The target is a NIPSNAP family protein from an Alphaproteobacteria bacterium, possibly a single domain of it, and the binder is a nanobody. All structures here are computed, and every effect on binding comes from a calculation, not an experiment.

Target sequence: MLYELRTYNAAPGKIDALNARFRDHTCDLFAKHGIGVAGFWINRADPNQLIYICTFQDAAQMESAWATFRDDPDWQKAKGESERDGPLVSSIESVVMDPTDYSTMA

Starting nanobody: DVQLQESGGGLVQAGGSLRLSCAASGSDLPWFLTGWWRQAPGKEREFVARIMPNGTTMLADSVKGRFTISIDSAENTLALQMNRLKPEDTAVYYCFAADIRVYWGQGTQVTVSS

In silico complex, binder last:
């Protein structure tokens, strides 16, 4: 199983809208495209950062899952509607990770 | 591993009702994001309904007011109550459960005749 740590830096004033989009649209669309999630967190030191870990079977599935997600008209509609007054996200950081043999996560 | 098995599909006349069930083994459904997607012939898979671990639900606009999603924790089953069925509800219905992994059932056919 392959893991991706994603850090979203919300645009000024947009963290609540970003969380709403994840809650109302993104989580369901992740499931549609075979993207698992270990969890979602807000950085306690910087509440403008939404941090999550998503999961994939392997690198090939990760590439195809993100491609089909990005091209999904349901996603494009949710993104467009939520961003009518500007982008919700200023930047995204990504770290792709392999689990260690002492990790208890399945 | 989690395994999901749909049941309750079949042929029904327009205006009728069906109750789909999704039985889970290998894990407890209330801890998952769970729900239903459907696929009609020649169409892409379409969202129907889901329930989150915190109990909140969302239904597609096309089924709001007609469908209800619920979990029976004692039986470890996800249910979709489908009322006032229309021919356009004809599809294969797939249940899913998602946390660190995404699990899908094999699907159950629902056919709504006019």
């Amino acid at each position: 199983m392959l893991y991706e740590l994603r850090t979203y830096n919300a645009a000024p004033g947009k963290i609540d809208a970003l969380n709403a989009r994840f809650r109302d649209h993104t989580c369901d669309l992740f499931a549609k495209h075979g993207i698992g999630v270990a969890g979602f967190w807000i950085n306690r030191a910087d509440p403008n950062q939404l941090i999550y870990i998503c999961t994939f079977q392997d690198a090939a599935q990760m590439e195809s899952a993100w491609a089909t997600f990005r091209d999904d008209p349901d996603w494009q509609k949710a993104k467009g509607e939520s961003e009518r007054d500007g982008p919700l996200v200023s930047s995204i950081e990504s770290v792709v990770m392999d689990p260690t043999d002492y990790s208890t996560m399945a | 591993d989690v395994q999901l098995q749909e049941s309750g599909g079949g042929l029904v006349q327009a205006g009728g009702s069906l109750r789909l069930s999704c039985a889970a083994s290998g894990s407890d459904l209330p801890w998952f994001l769970t729900g239903w997607w459907r696929q009609a012939p020649g169409k892409e898979r379409e969202f129907v309904a889901r329930i989150m671990p915190n109990g909140t639900t969302m239904l597609a606009d096309s089924v709001k007011g007609r469908f209800t999603i619920s979990i029976d924790s004692a039986e470890n089953t996800l249910a979709l109550q489908m009322n006032r069925l229309k021919p356009e509800d004809t599809a294969v219905y797939y249940c899913f459960a998602a946390d660190i992994r995404v699990y899908w059932g094999q699907g159950t056919q629902v056919t709504v005749s006019s």

The site centers on a helical stretch of the target from R23 to K32, the loop after it, and a strand carrying G36, V37 and A38, with M1, T55 and M105 nearby. The nanobody faces the helix with CDR1, CDR2 and several framework residues, while CDR3 runs along the strand. Numbering is sequential along each chain and follows no antibody scheme. Each step makes substitutions in the incumbent, the best design so far, and is judged against it.

In the computational model, does I100L tighten or loosen the complex with the target?

Result: Neither; the modelled complex is about as tight as before. In CDR3, I100 forms backbone hydrogen bonds with target V37 and T55 and rests against M105. Leucine keeps the T55 and M105 contacts and adds A38, but loses the V37 bond. The trade seems roughly even, and the starting design remains the incumbent.

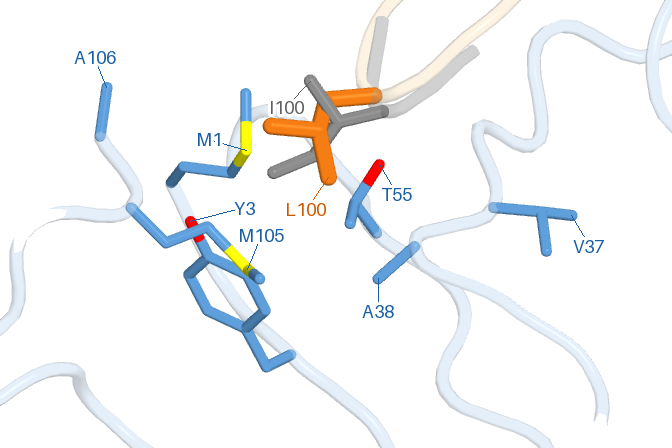
I100L near target V37, A38, T55 and M105, with the old side chain in gray, the new one in orange and target residues in blue. Here and below, any dashes link polar atoms that lie close in one sampled model; only those that persist from model to model count as bonds in the text.

Is D99V worth making in the binder?

Result: Probably not; binding is predicted to fall sharply. D99, also in CDR3, holds target V37 through a backbone-to-backbone hydrogen bond. With valine, the model cannot place the nanobody reliably. A side chain that branches so close to the backbone may crowd this pairing or restrict the loop's shape.

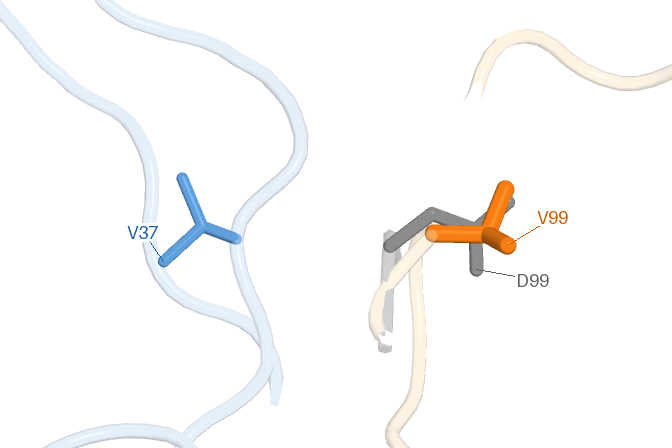
D99V beside target V37.

Does M52E reduce the binder's predicted affinity for the target?

Result: Yes, predicted affinity drops steeply. M52 in CDR2 lies against target R23 and C27, and the glutamate variant has no dependable binding pose. Although glutamate might in principle pair with R23, it replaces a nonpolar surface with a charge near the target's acidic D24 and D28, which is probably costly.

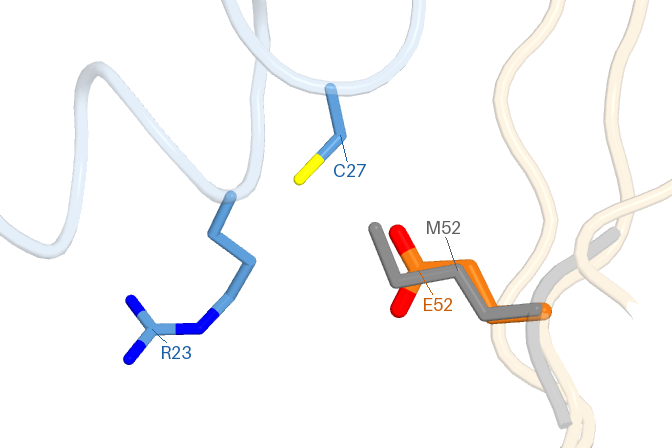
M52E laid onto the earlier design's pose, with target R23 and C27.

Does D99G tighten or loosen the modelled complex?

Result: It tightens the modelled complex, and the variant becomes the incumbent. Glycine makes the same backbone bond to target V37 as aspartate, so the contacts alone do not explain the gain. Considered alongside the valine result, it suggests that this position benefits from minimal bulk or from glycine's freedom to bend.

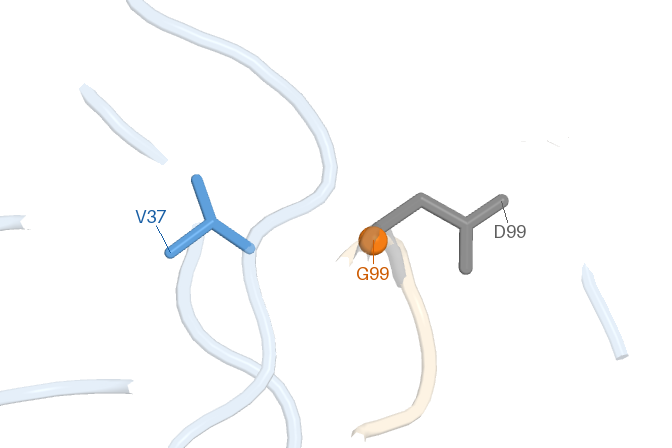
D99G beside target V37.

What about F32I+R50Y: is the pair worth making?

Result: Probably not; a large loss of binding is predicted. F32 in CDR1 contacts target C27, V37 and F40. R50 in CDR2 forms a salt bridge with target D28 and a hydrogen bond to the backbone of R23. The variant finds no convincing pose. Tyrosine cannot supply the positive charge and isoleucine lacks the aromatic ring, so either could be responsible.

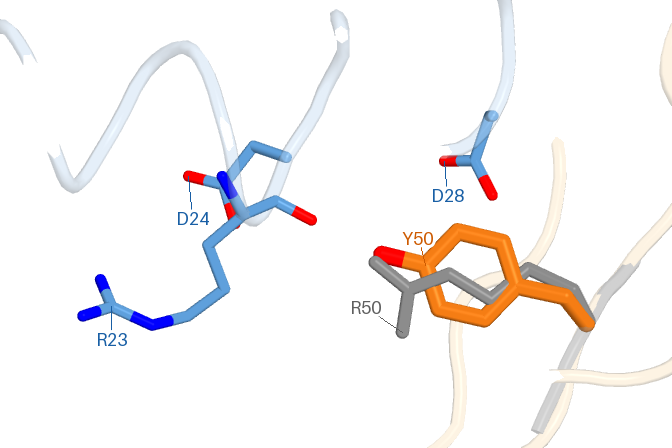
R50Y laid onto the earlier design's pose, with target R23, D24 and D28.

Does L33S+R101N lower the computed affinity?

Result: Yes, computed affinity decreases. L33 in CDR1 sits against target C27, whereas serine makes no lasting contact. In CDR3, R101 leans on target M1, which asparagine only grazes. Both new side chains are shorter and polar, and the lost packing at either spot could account for the decline.

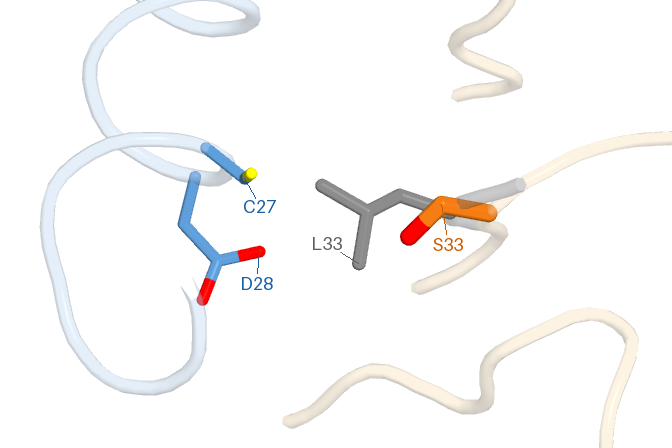
L33S near target C27 and D28.

In the model, does L33F tighten or loosen the complex?

Result: Neither; predicted binding holds about level, and the incumbent stays. Phenylalanine keeps leucine's contact with target C27 and reaches D28, while the neighboring binder residue F32 picks up target A38 and G39. There appears to be room for a larger hydrophobic group, but touching more of the target does not necessarily help.

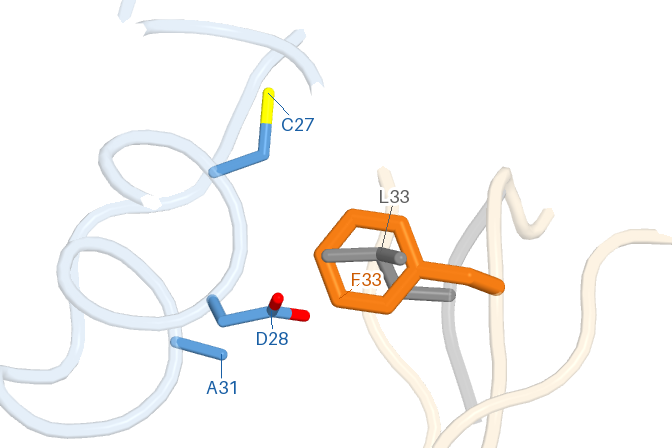
L33F with target C27, D28 and A31.

Would F32M+R50Y be worthwhile for the binder?

Result: Probably not; binding is expected to weaken greatly. Again no reliable pose emerges to replace the one in which F32 meets target C27, V37 and F40 and R50 pairs with D28. Flexible methionine fares no better than isoleucine. That casts suspicion on the shared R50Y, although both variants also give up the phenylalanine.

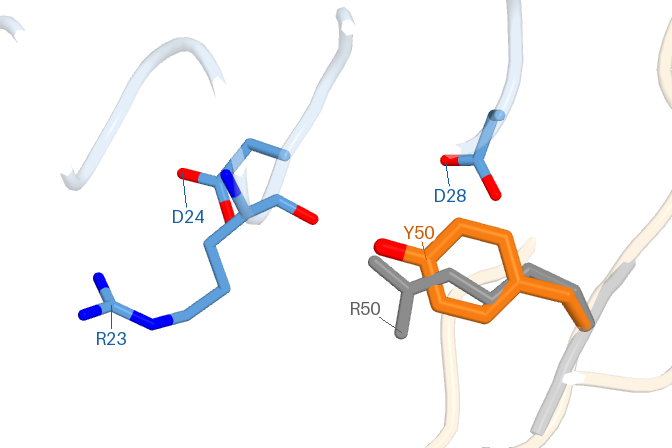
R50Y laid onto the earlier design's pose, near target R23, D24 and D28.

Does R50Q+F96W reduce predicted affinity for the target?

Result: Yes, predicted affinity falls a long way, and the model cannot settle on a pose. Glutamine can donate hydrogen bonds but cannot reproduce R50's salt bridge to target D28. Tryptophan adds bulk where F96 of CDR3 meets target A31. Every variant lacking R50 has lost its pose, which suggests an anchoring role, but each has carried a second substitution.

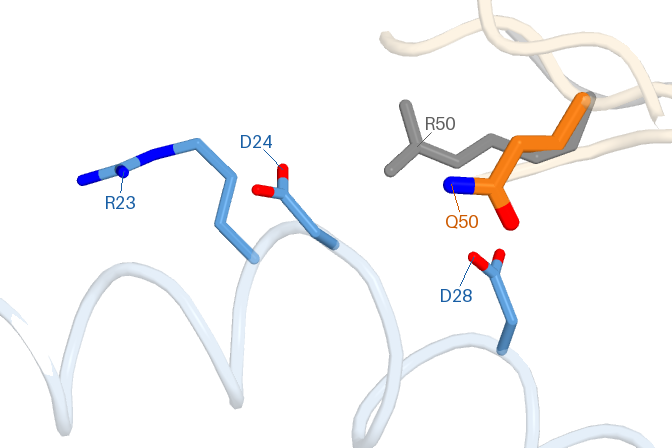
R50Q laid onto the earlier design's pose, with target R23, D24 and D28.

Does A98L+I100L tighten or loosen the computed complex?

Result: It tightens the computed complex, and both substitutions enter the incumbent. In CDR3, A98 hardly reaches target A31, but leucine contacts C27, A31, G36 and V37, spanning helix and strand. L100 keeps the backbone bonds to target V37 and T55 and the A38 contact, trading M1 for packing against T55 and M105. Binder V102 also gains target I35.

Since I100L alone made little difference in the starting design, filling the hydrophobic space at position 98 is the likelier source of the gain. A98L is not tested alone, however, and the two may cooperate.

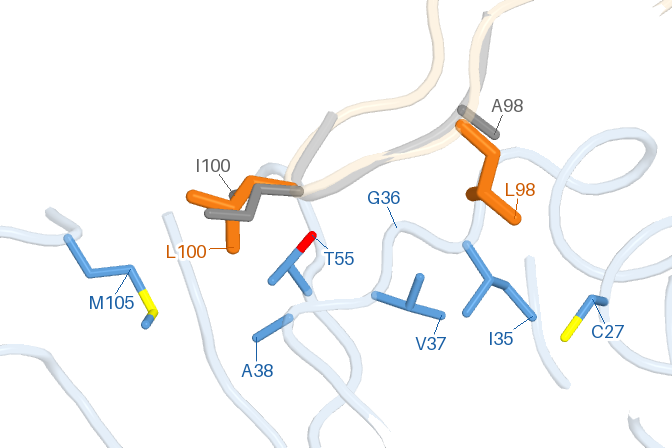
A98L+I100L with target C27, I35, G36, V37, A38, T55 and M105.

Is there a case for M58K+R101G in the binder?

Result: Probably not; binding is predicted to fall. M58 in CDR2 rests on target D24, and lysine replaces that packing with a hydrogen bond to the D24 backbone and a salt bridge to D28. Glycine at 101 gives up target M1 and only brushes G36 and T55. The new polar contacts may not make up for that loss, or the lysine may carry a cost of its own.

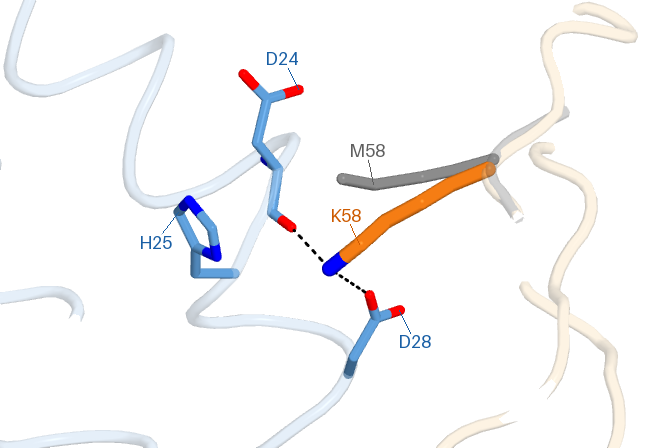
M58K with target D24, H25 and D28.

Does R101L weaken the binder's modelled affinity?

Result: Yes, modelled affinity goes down. Leucine contacts target M1 just as arginine does. Elsewhere, binder L98 loses target G36 while binder F32 gains V37, A38 and G39, shifts that offer no clear explanation. This single substitution shows that the model prefers arginine to leucine here, perhaps for its length or charge, which would also fit the asparagine and glycine results.

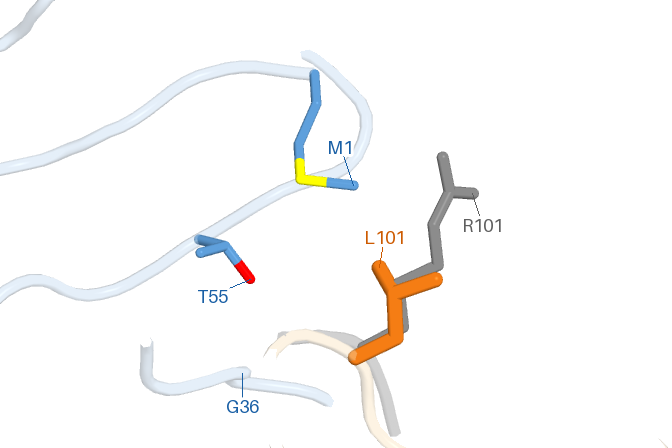
R101L with target M1, G36 and T55.

In the model, does F96W+L100Y tighten or loosen the complex?

Result: It loosens the modelled complex considerably. W96 still meets target A31, and Y100 keeps leucine's backbone bonds and its contacts with A38 and M105, though not its packing on T55. Binder F32 gains target V37, A38 and G39, while framework W37 loses target D28. The larger rings may nudge the nanobody out of position, but these modest changes do not fully explain so large a drop.

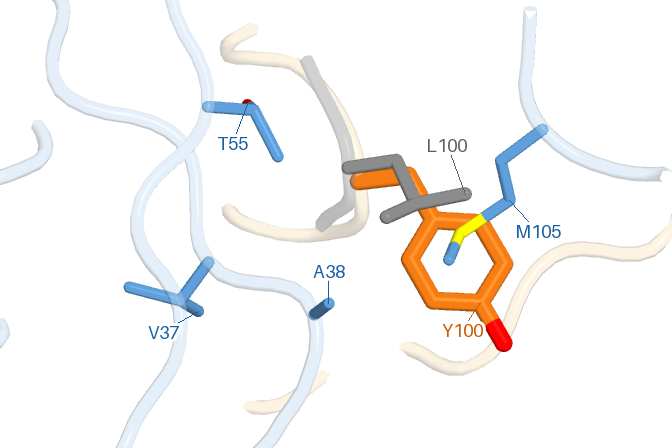
L100Y with target V37, A38, T55 and M105.

Is L98D a worthwhile change to the binder?

Result: Probably not; a severe loss of binding is predicted, with no trustworthy pose. L98 nestles among target C27, A31, G36 and V37, none of which offers a positive charge. Aspartate would have to shed water without gaining a charged partner, which supports the view that this spot calls for a nonpolar side chain.

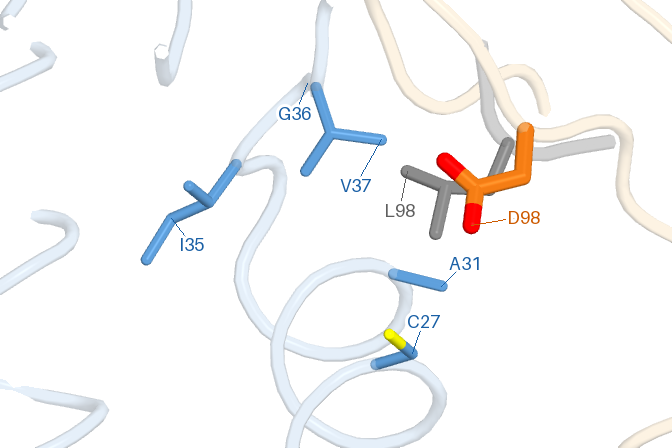
L98D laid onto the earlier design's pose, with target C27, A31, I35, G36 and V37.

Does W31F+L33I reduce the binder's computed affinity?

Result: No, computed affinity increases, and this variant takes over as the incumbent. In the preceding design, L33 only skims target C27 and D28, whereas isoleucine settles against C27. Neither tryptophan nor phenylalanine at binder position 31 holds a stable contact with the target. Better packing at 33 is a plausible cause, but W31F could help by shaping CDR1.

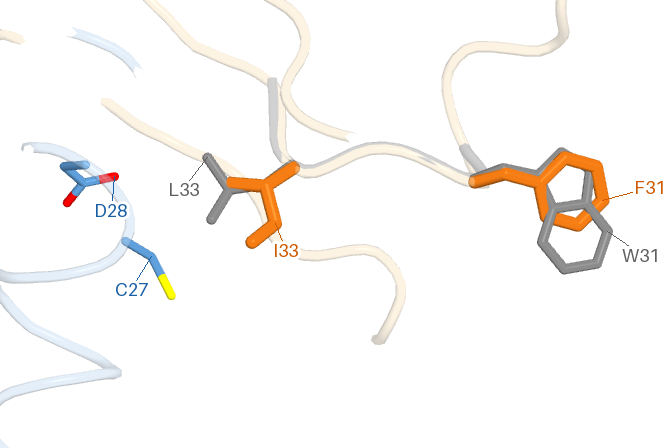
W31F+L33I, shown with target C27 and D28.

Does L29E+M58K tighten or loosen the predicted complex?

Result: It loosens the predicted complex. Position 29 in CDR1 makes no persistent target contact as either leucine or glutamate. K58 again exchanges methionine's packing on target D24 for a bond to its backbone and a salt bridge to D28. Meanwhile, framework W37 and F47 lose target D28, and L100 loses its backbone bond to target V37, although binder F32 gains contact with that valine. Lysine may disturb the arrangement around D28, but an indirect effect of L29E cannot be excluded.

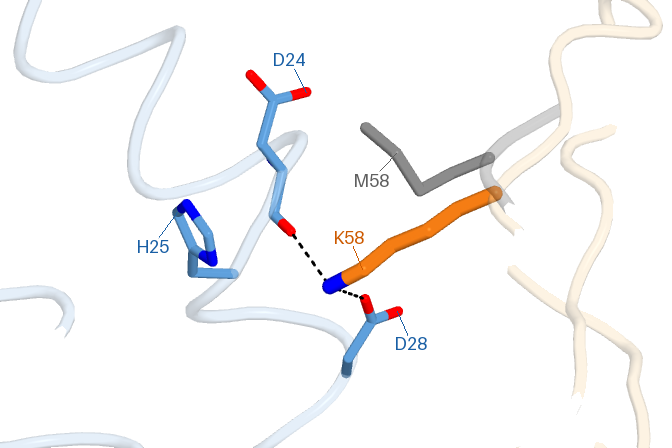
M58K near target D24, H25 and D28.

Is M58K+L98F worth making in the binder?

Result: Probably not; binding is predicted to fall steeply. K58 forms the same polar contacts with target D24 and D28. F98 keeps leucine's partners and adds target F30, and L100 gains M1 and T55. However, binder I33 loses target C27, and both W37 and R50 of the binder lose their packing against D28. The ring may wedge the surfaces apart, or lysine may compete with R50 for the same aspartate.

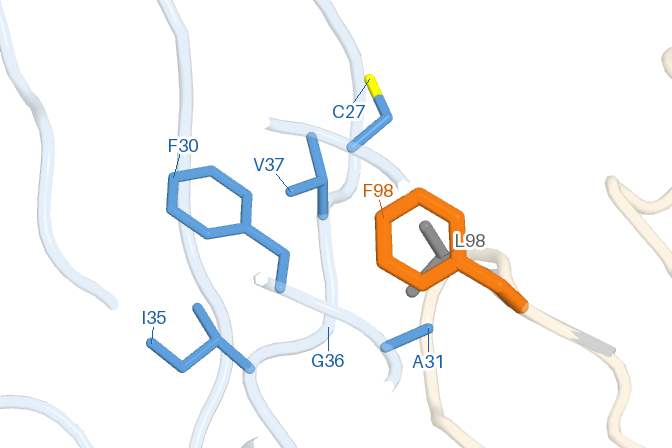
L98F with target C27, F30, A31, I35, G36 and V37.

The best design overall carries W31F+L33I+A98L+D99G+I100L. It is predicted to bind far better than the starting nanobody, and its interface is modelled with confidence.

Final nanobody: DVQLQESGGGLVQAGGSLRLSCAASGSDLPFFITGWWRQAPGKEREFVARIMPNGTTMLADSVKGRFTISIDSAENTLALQMNRLKPEDTAVYYCFALGLRVYWGQGTQVTVSS

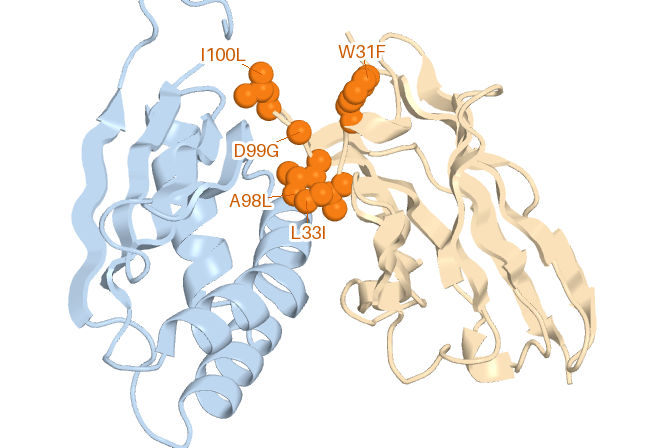
The whole final complex, with the target in pale blue, the binder in pale orange and the side chains that differ from the start as orange spheres.

Against the target's strand, the predictions favor a CDR3 that pairs backbone to backbone with V37, using glycine at binder position 99 and a medium-sized aliphatic residue at 100. Leucine at 98 suits the nonpolar space among target C27, A31, G36 and V37. Arginine is the preferred residue among those tried at 101, beside target M1.

Against the helix, they favor keeping binder R50 paired with target D28, flanked by framework W37 and F47. The best design also has hydrophobic side chains along this face: isoleucine at 33 on target C27, methionines at 52 and 58 on R23 and D24, and phenylalanine at 96 on A31.

The clearest things to avoid, each tested alone, are glutamate at binder position 52, aspartate at 98, valine at 99 and leucine at 101. Replacing F32 or R50, putting lysine at 58, and placing larger rings at 96, 98 or 100 also accompany weaker predicted binding, though only in combinations. Overall, the predictions favor snug nonpolar packing and preserved backbone pairing around the existing salt bridge over added charge or bulk.